# Reading an antibody interface with a Ruminococcus DUF2185 protein

The target was a DUF2185 domain-containing protein from Ruminococcus.

Target sequence: MKNTFPFADSPDVAVFTCCHITDEGEPVLYVSHDDDGYWQFLCGGHHSNEDARLVSLQYIYKLDNTVGETAELGDGQSAERSAVGEKWVVL

Starting antibody Fv: VH: QVQLVQSGAEVKKPGASVKVSCKASGYTFTKYLIHWVRQAPGQGLEWMGWIKPKDGSTNYAQKVQGRVTMTADTSTSTAYMDLRSLRSDDTAVYYCARFDKSQRSAVWGQGTTVTVSS VL: DIVMTQTPLSLSVTPGQPASISCKSSQSLDYFRVFHFTYWYLQKPGQPPQLLIYEVSNRASGVPDRFSGSGSGTDFTLKISRVEAEDVGIYYCMQRDHKVLTFGQGTKVEIK

All structures and binding effects described here were computed, and none was measured.

## Heavy-chain loops and light-chain CDR-L1

Round 1 made the heavy-chain swap Ser102Thr in CDR-H3 (numbering is sequential along each chain). Predicted affinity was higher, and the variant became the current lead. Serine had grazed target Tyr38, whereas threonine brushed target Phe16 and Leu54. Its extra methyl group may have suited these nonpolar neighbours, although the contacts were faint.

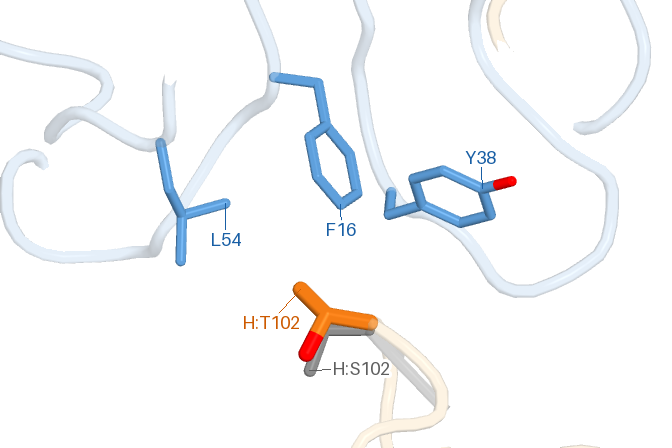
Heavy-chain Ser102Thr, with the old side chain in gray, the new one in orange and target Phe16, Tyr38 and Leu54 in blue. Dashes in these pictures mark polar contacts in a single prediction; a bond that most other predictions lack is treated as absent in the text.

Round 2 paired heavy-chain Leu33Ile in CDR-H1 with light-chain Phe35His in CDR-L1. Computed binding went down sharply, and both were dropped. The leucine had rested against target Asp35 and Asp36, while the phenylalanine had nestled among target residues including Cys18, Leu42, His47 and Ala52. The variant could not be placed reliably. A polar histidine might fit that partly greasy site poorly, but neither swap was tested alone.

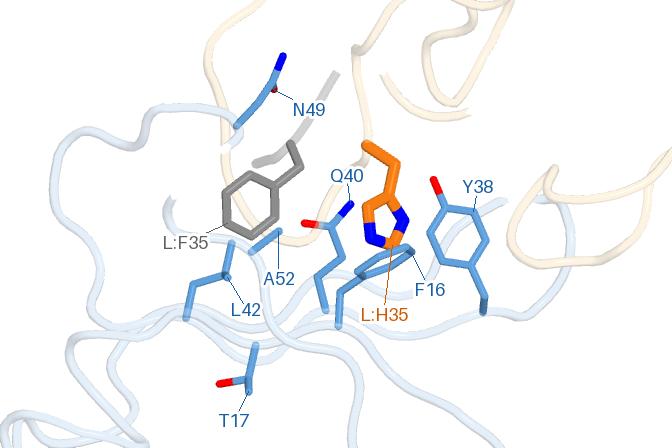
Light-chain Phe35His, with the variant laid onto the earlier design's pose, near target Phe16, Gln40, Leu42 and Ala52.

## CDR-H3, CDR-L2 and CDR-H1

In round 3, heavy-chain Arg104Lys in CDR-H3 was expected to reduce affinity and was not kept. Arginine had only skimmed target Phe16 and Leu54, and the lysine variant's binding geometry was uncertain, so the contacts did not explain the loss.

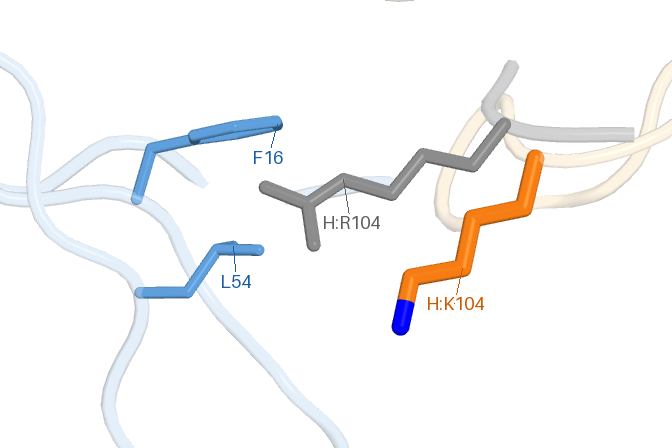
Heavy-chain Arg104Lys beside target Phe16 and Leu54.

Round 4 tried light-chain Val56Thr in CDR-L2. Predicted affinity was about the same, so valine stayed. Its contact with target Asn49 became marginal with threonine, while the backbone of light-chain His36 gained a hydrogen bond to that asparagine, perhaps an even trade.

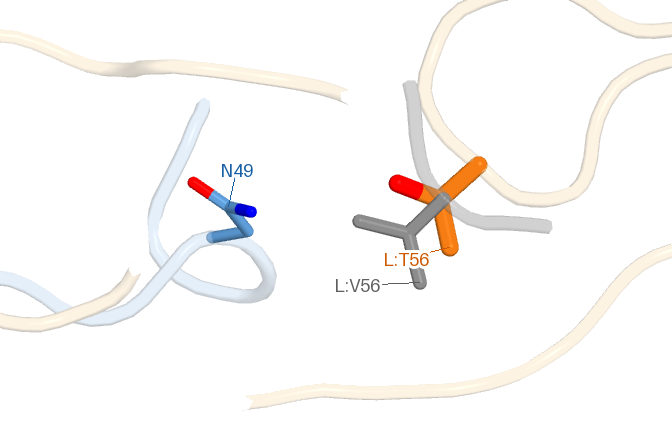
Light-chain Val56Thr next to target Asn49.

Round 5 returned to CDR-H3 with heavy-chain Arg104Phe. Computed binding hardly moved, and the current lead stood. Phenylalanine made no consistent contact where arginine had made faint ones. Elsewhere, gains such as a salt bridge from heavy-chain Lys101 to target Asp36 came with losses such as the bridge from light-chain Arg96 to target Asp34. Since phenylalanine was tolerated and lysine was not, positive charge did not seem to be what this position needed.

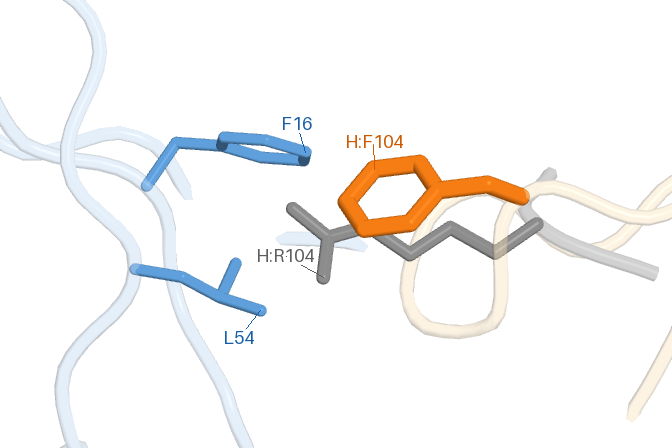
Heavy-chain Arg104Phe with target Phe16 and Leu54.

Heavy-chain Leu33Phe in CDR-H1, the swap in round 6, was predicted to destabilize the complex and was set aside. Leucine had lain against target Asp35 and Asp36. A rigid ring may have been too bulky there, but the modelled complex was too uncertain to show it.

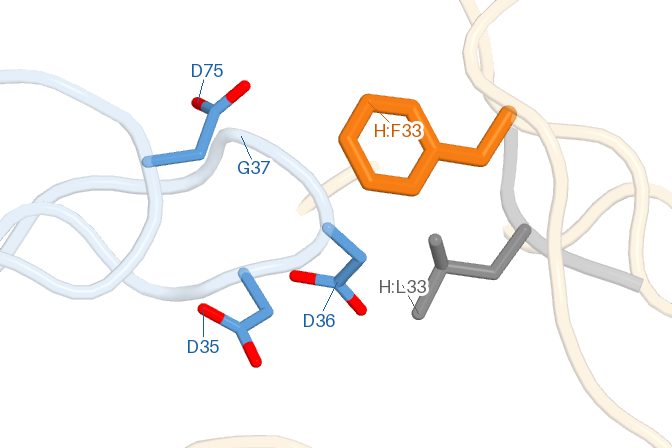
Heavy-chain Leu33Phe near target Asp35, Asp36, Gly37 and Asp75.

## CDR-L3 and the target's acidic loop

Round 7 introduced light-chain Arg96Lys in CDR-L3. Predicted affinity was essentially unchanged, and arginine was retained. Lysine preserved the salt bridges to target Asp34 and Asp36 but gave up arginine's packing and hydrogen bond with target Tyr38, suggesting that those tyrosine contacts were dispensable here.

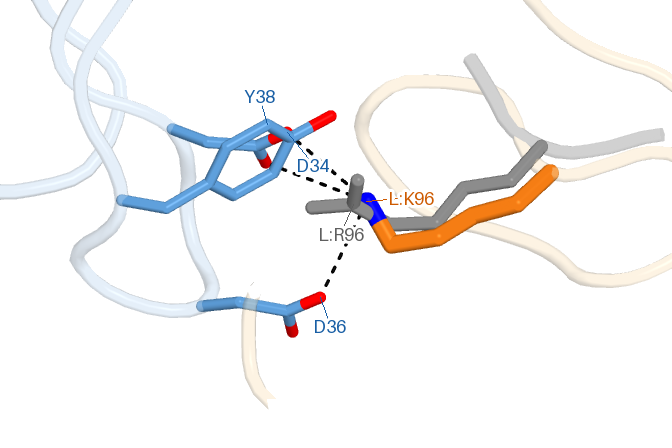
Light-chain Arg96Lys among target Asp34, Asp36 and Tyr38.

Round 8 combined light-chain Arg96Lys with heavy-chain Lys101Ala in CDR-H3. Computed binding went down, and the pair was discarded. Heavy-chain Lys101 had donated a hydrogen bond to the backbone of target Asp36, which alanine's side chain cannot do. No dependable structure emerged, but the light-chain swap had been neutral alone, so the alanine was the likelier cause, by itself or in combination.

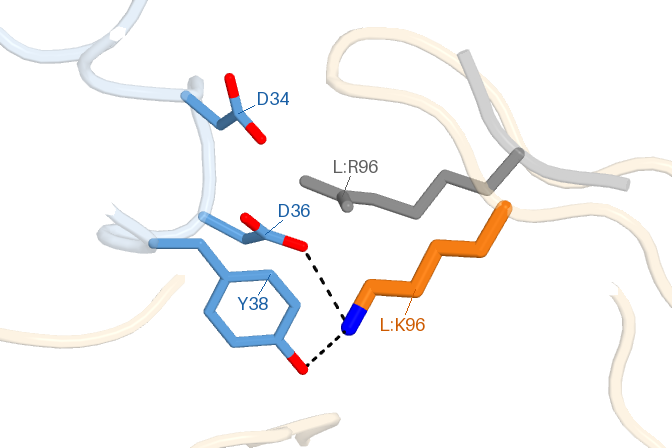
Light-chain Arg96Lys in the paired variant, with target Asp34, Asp36 and Tyr38.

## CDR-L1 and CDR-H1

In round 9, light-chain Tyr31Asn in CDR-L1 was expected to enhance affinity, and it joined the current lead. Both residues made only glancing contact with target His46. Nearby, light-chain Phe35 gained packing against target Phe16 and lost it against Gln40. The loop may have settled differently, since the direct contacts offered no explanation.

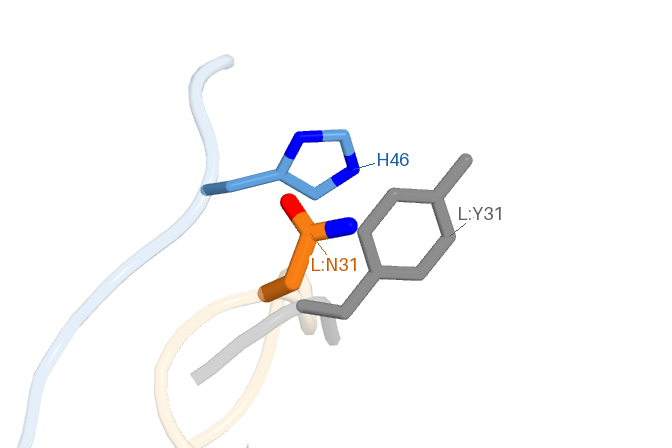
Light-chain Tyr31Asn beside target His46.

Round 10 tested heavy-chain Leu33His in CDR-H1. Predicted affinity was lower, so leucine remained. Histidine kept the contacts with target Asp35 and Asp36 and even added a hydrogen bond to the Asp35 backbone. Together with the phenylalanine result, this suggested that rings fit here less well than leucine, and that an extra hydrogen bond need not be a net gain.

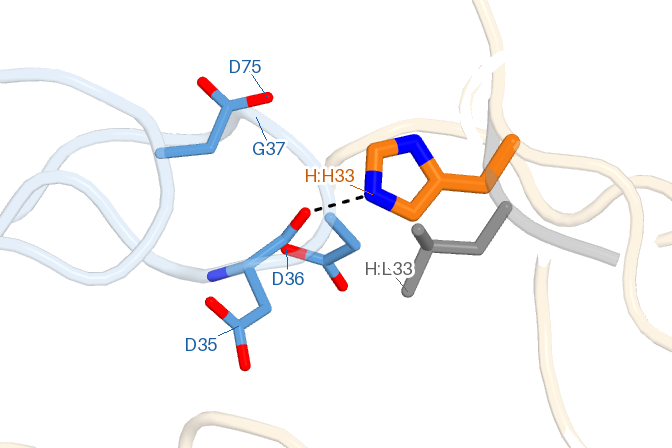
Heavy-chain Leu33His near target Asp35, Asp36, Gly37 and Asp75.

Light-chain Arg33Phe in CDR-L1 followed in round 11. It was predicted to destabilize the complex severely and was rejected. Arginine had leaned on target Tyr30, formed a salt bridge with target Glu80 and hydrogen-bonded through its backbone to target His47. The variant's placement was unresolved, but phenylalanine cannot pair with a carboxylate, making the salt bridge a plausible casualty.

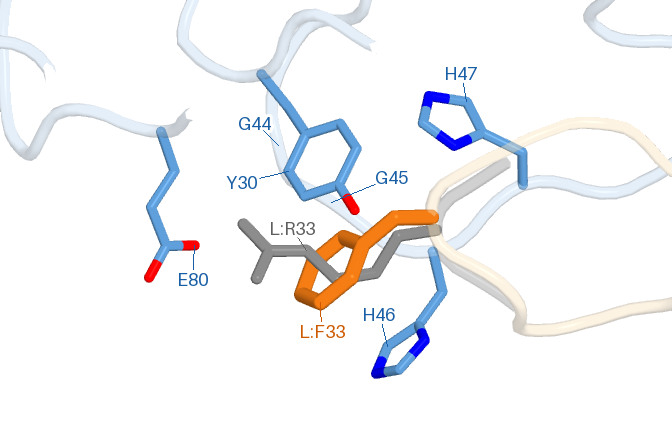
Light-chain Arg33Phe with target Tyr30, His47 and Glu80.

Round 12 changed the adjacent residue with light-chain Phe32Lys. Computed binding went up substantially, and this became the current lead. Either residue made the same backbone-to-backbone hydrogen bond with target His47, so direct contacts did not account for the jump. Around it, light-chain Asn31 gained its own backbone bond to His47, light-chain Asp30 bonded to the backbone of target Asn49, and heavy-chain Thr102 settled against target Leu54, while light-chain Val34 and Phe35 lost some packing. Replacing an unengaged hydrophobic ring with a water-friendly side chain may have helped the loop seat its backbone.

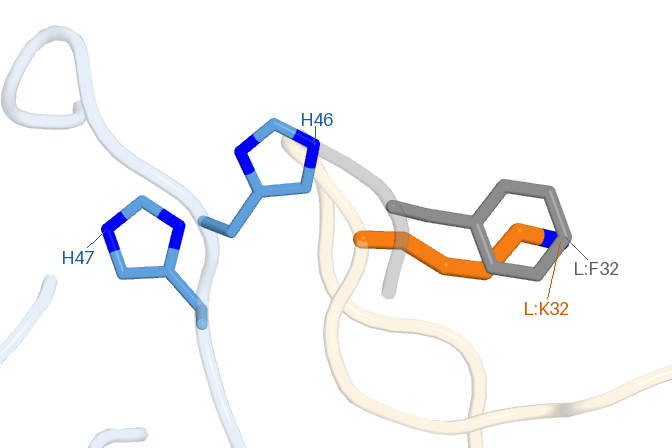
Light-chain Phe32Lys beside target His46 and His47.

Round 13 made light-chain Asp30Asn in the same loop. Predicted affinity was much lower, and aspartate stayed. Asparagine still touched target Ser48 but lost the hydrogen bond to the backbone of target Asn49. A carboxylate generally accepts a bond from a backbone NH more strongly than an amide does, which may explain why a similar shape was not enough.

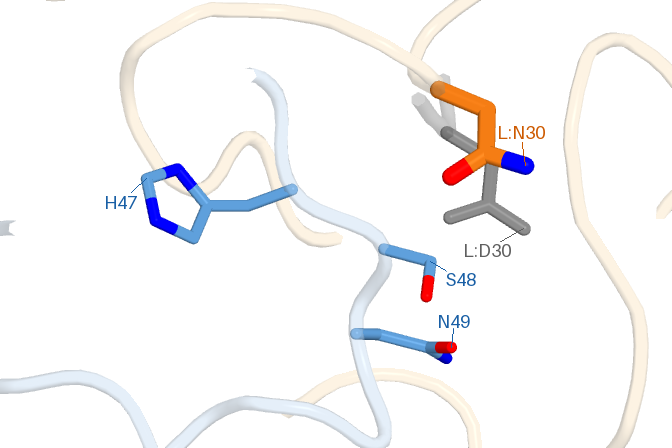
Light-chain Asp30Asn along target His47, Ser48 and Asn49.

## Around target Asp34, Asp35 and Asp36

Round 14 brought light-chain Arg96Tyr and His98Arg together in CDR-L3. The pair was predicted to stabilize the complex, and both entered the current lead. Tyrosine gave up the old arginine's salt bridges to target Asp34 and Asp36 and its contacts with target Tyr38, instead touching and hydrogen-bonding to Asp36. The new Arg98 took over those salt bridges, lay against Tyr38 and formed a backbone-to-backbone bond with Asp36, where histidine had simply rested on Asp34. In effect, the positive charge moved along the loop, though neither swap could be credited alone.

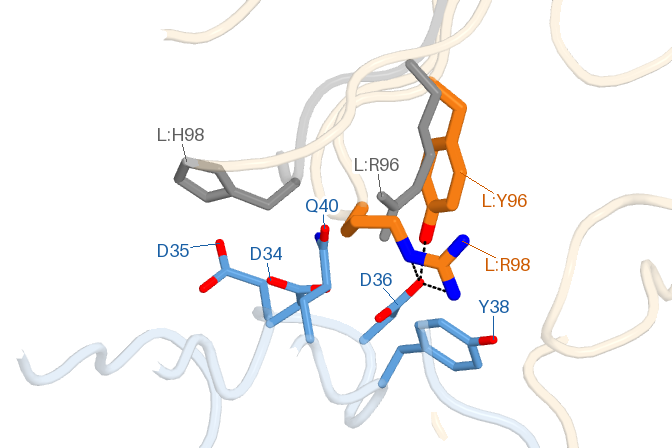
Light-chain Arg96Tyr and His98Arg with target Asp34, Asp35, Asp36 and Tyr38.

With light-chain Arg98Lys in round 15, computed binding went down, so arginine was kept. Lysine held the backbone bond and still touched target Asp34 and Asp36, but the salt bridges and the contact with target Tyr38 disappeared. Arginine's longer reach and broad, flat guanidinium group probably mattered as well as its charge.

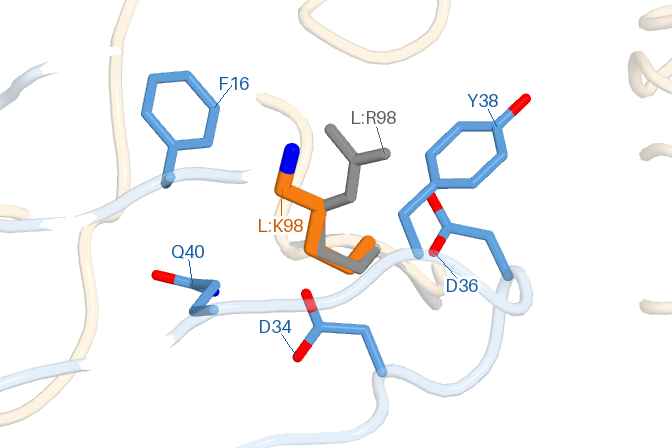
Light-chain Arg98Lys among target Asp34, Asp36 and Tyr38.

Round 16 coupled heavy-chain Trp50Tyr in CDR-H2 with light-chain Lys99Glu in CDR-L3. The combination was expected to reduce affinity greatly and was not carried forward. Both original residues had pressed against target Asp35, with lysine also forming a salt bridge, and their replacements scarcely reached it. Charge repulsion and a smaller ring could each have contributed, but their effects were not separated.

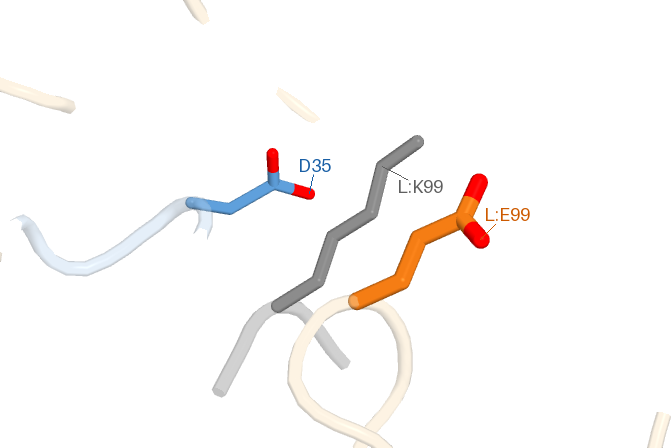
Light-chain Lys99Glu next to target Asp35.

## CDR-L1 at target Phe16 and Asn49

Round 17 tried light-chain Phe37Asn in CDR-L1. Predicted affinity was far lower, leaving the current lead in place. The ring had covered target Phe16, Asn49 and Ala52, whereas asparagine offered only a hydrogen bond to Asn49. Light-chain Phe35 also lost its packing with target Cys18, as did light-chain Glu55 with target Phe16. The ring appeared to support a wider patch that a polar bond could not replace.

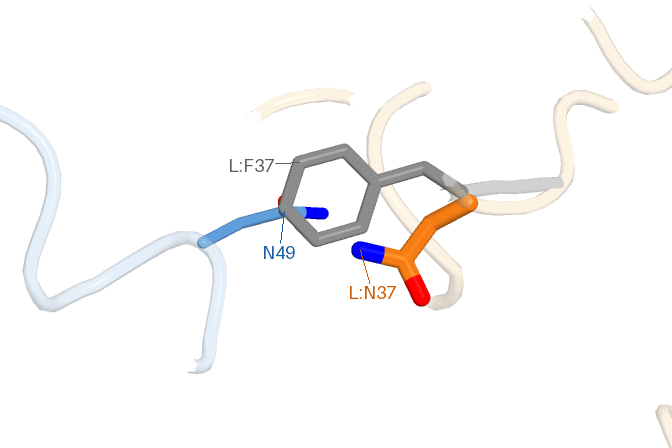
Light-chain Phe37Asn near target Asn49, with the old binder laid onto the new pose.

## The whole interface

The best design overall came from round 14, with much higher predicted affinity than the start and a confidently modelled interface. It carried heavy-chain Ser102Thr and light-chain Tyr31Asn, Phe32Lys, Arg96Tyr and His98Arg.

Final antibody Fv: VH: QVQLVQSGAEVKKPGASVKVSCKASGYTFTKYLIHWVRQAPGQGLEWMGWIKPKDGSTNYAQKVQGRVTMTADTSTSTAYMDLRSLRSDDTAVYYCARFDKTQRSAVWGQGTTVTVSS VL: DIVMTQTPLSLSVTPGQPASISCKSSQSLDNKRVFHFTYWYLQKPGQPPQLLIYEVSNRASGVPDRFSGSGSGTDFTLKISRVEAEDVGIYYCMQYDRKVLTFGQGTKVEIK

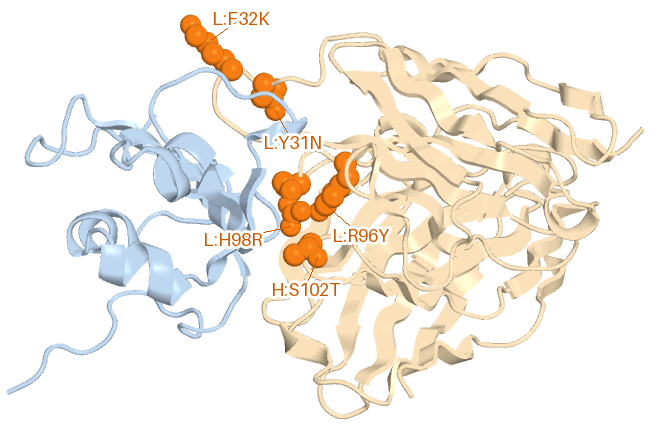
The whole final complex, with the target in pale blue, the binder in pale orange and the side chains that differ from the start as orange spheres.

Against this target, the predictions favored a hydrophobic centre in CDR-L1, with light-chain Val34, Phe35 and Phe37 covering the surface around target Phe16, Leu42 and Ala52. Beside it, they favored light-chain Arg33 reaching target Glu80, and polar Asn31 and Lys32 in place of aromatic rings. Light-chain Asp30 was strongly preferred to asparagine, although its hydrogen bond did not appear in the final model.

At the target's acidic loop, Asp34 to Asp36, the predictions favored well-placed positive charge from light-chain Arg98 and Lys99, accompanied by light-chain Tyr96. Heavy-chain Leu33 and Trp50 supplied packing there. Further out, heavy-chain Lys52 paired with target Asp75, heavy-chain Lys101 lay against target Tyr38, and heavy-chain Thr102 met target Leu54.

The predictions argued against rings at heavy-chain position 33, a small polar residue at light-chain position 37 and, on the evidence of a paired swap, an acid facing target Asp35. They also cautioned against treating lysine as a stand-in for arginine, which was preferred to it at both light-chain position 98 and heavy-chain position 104.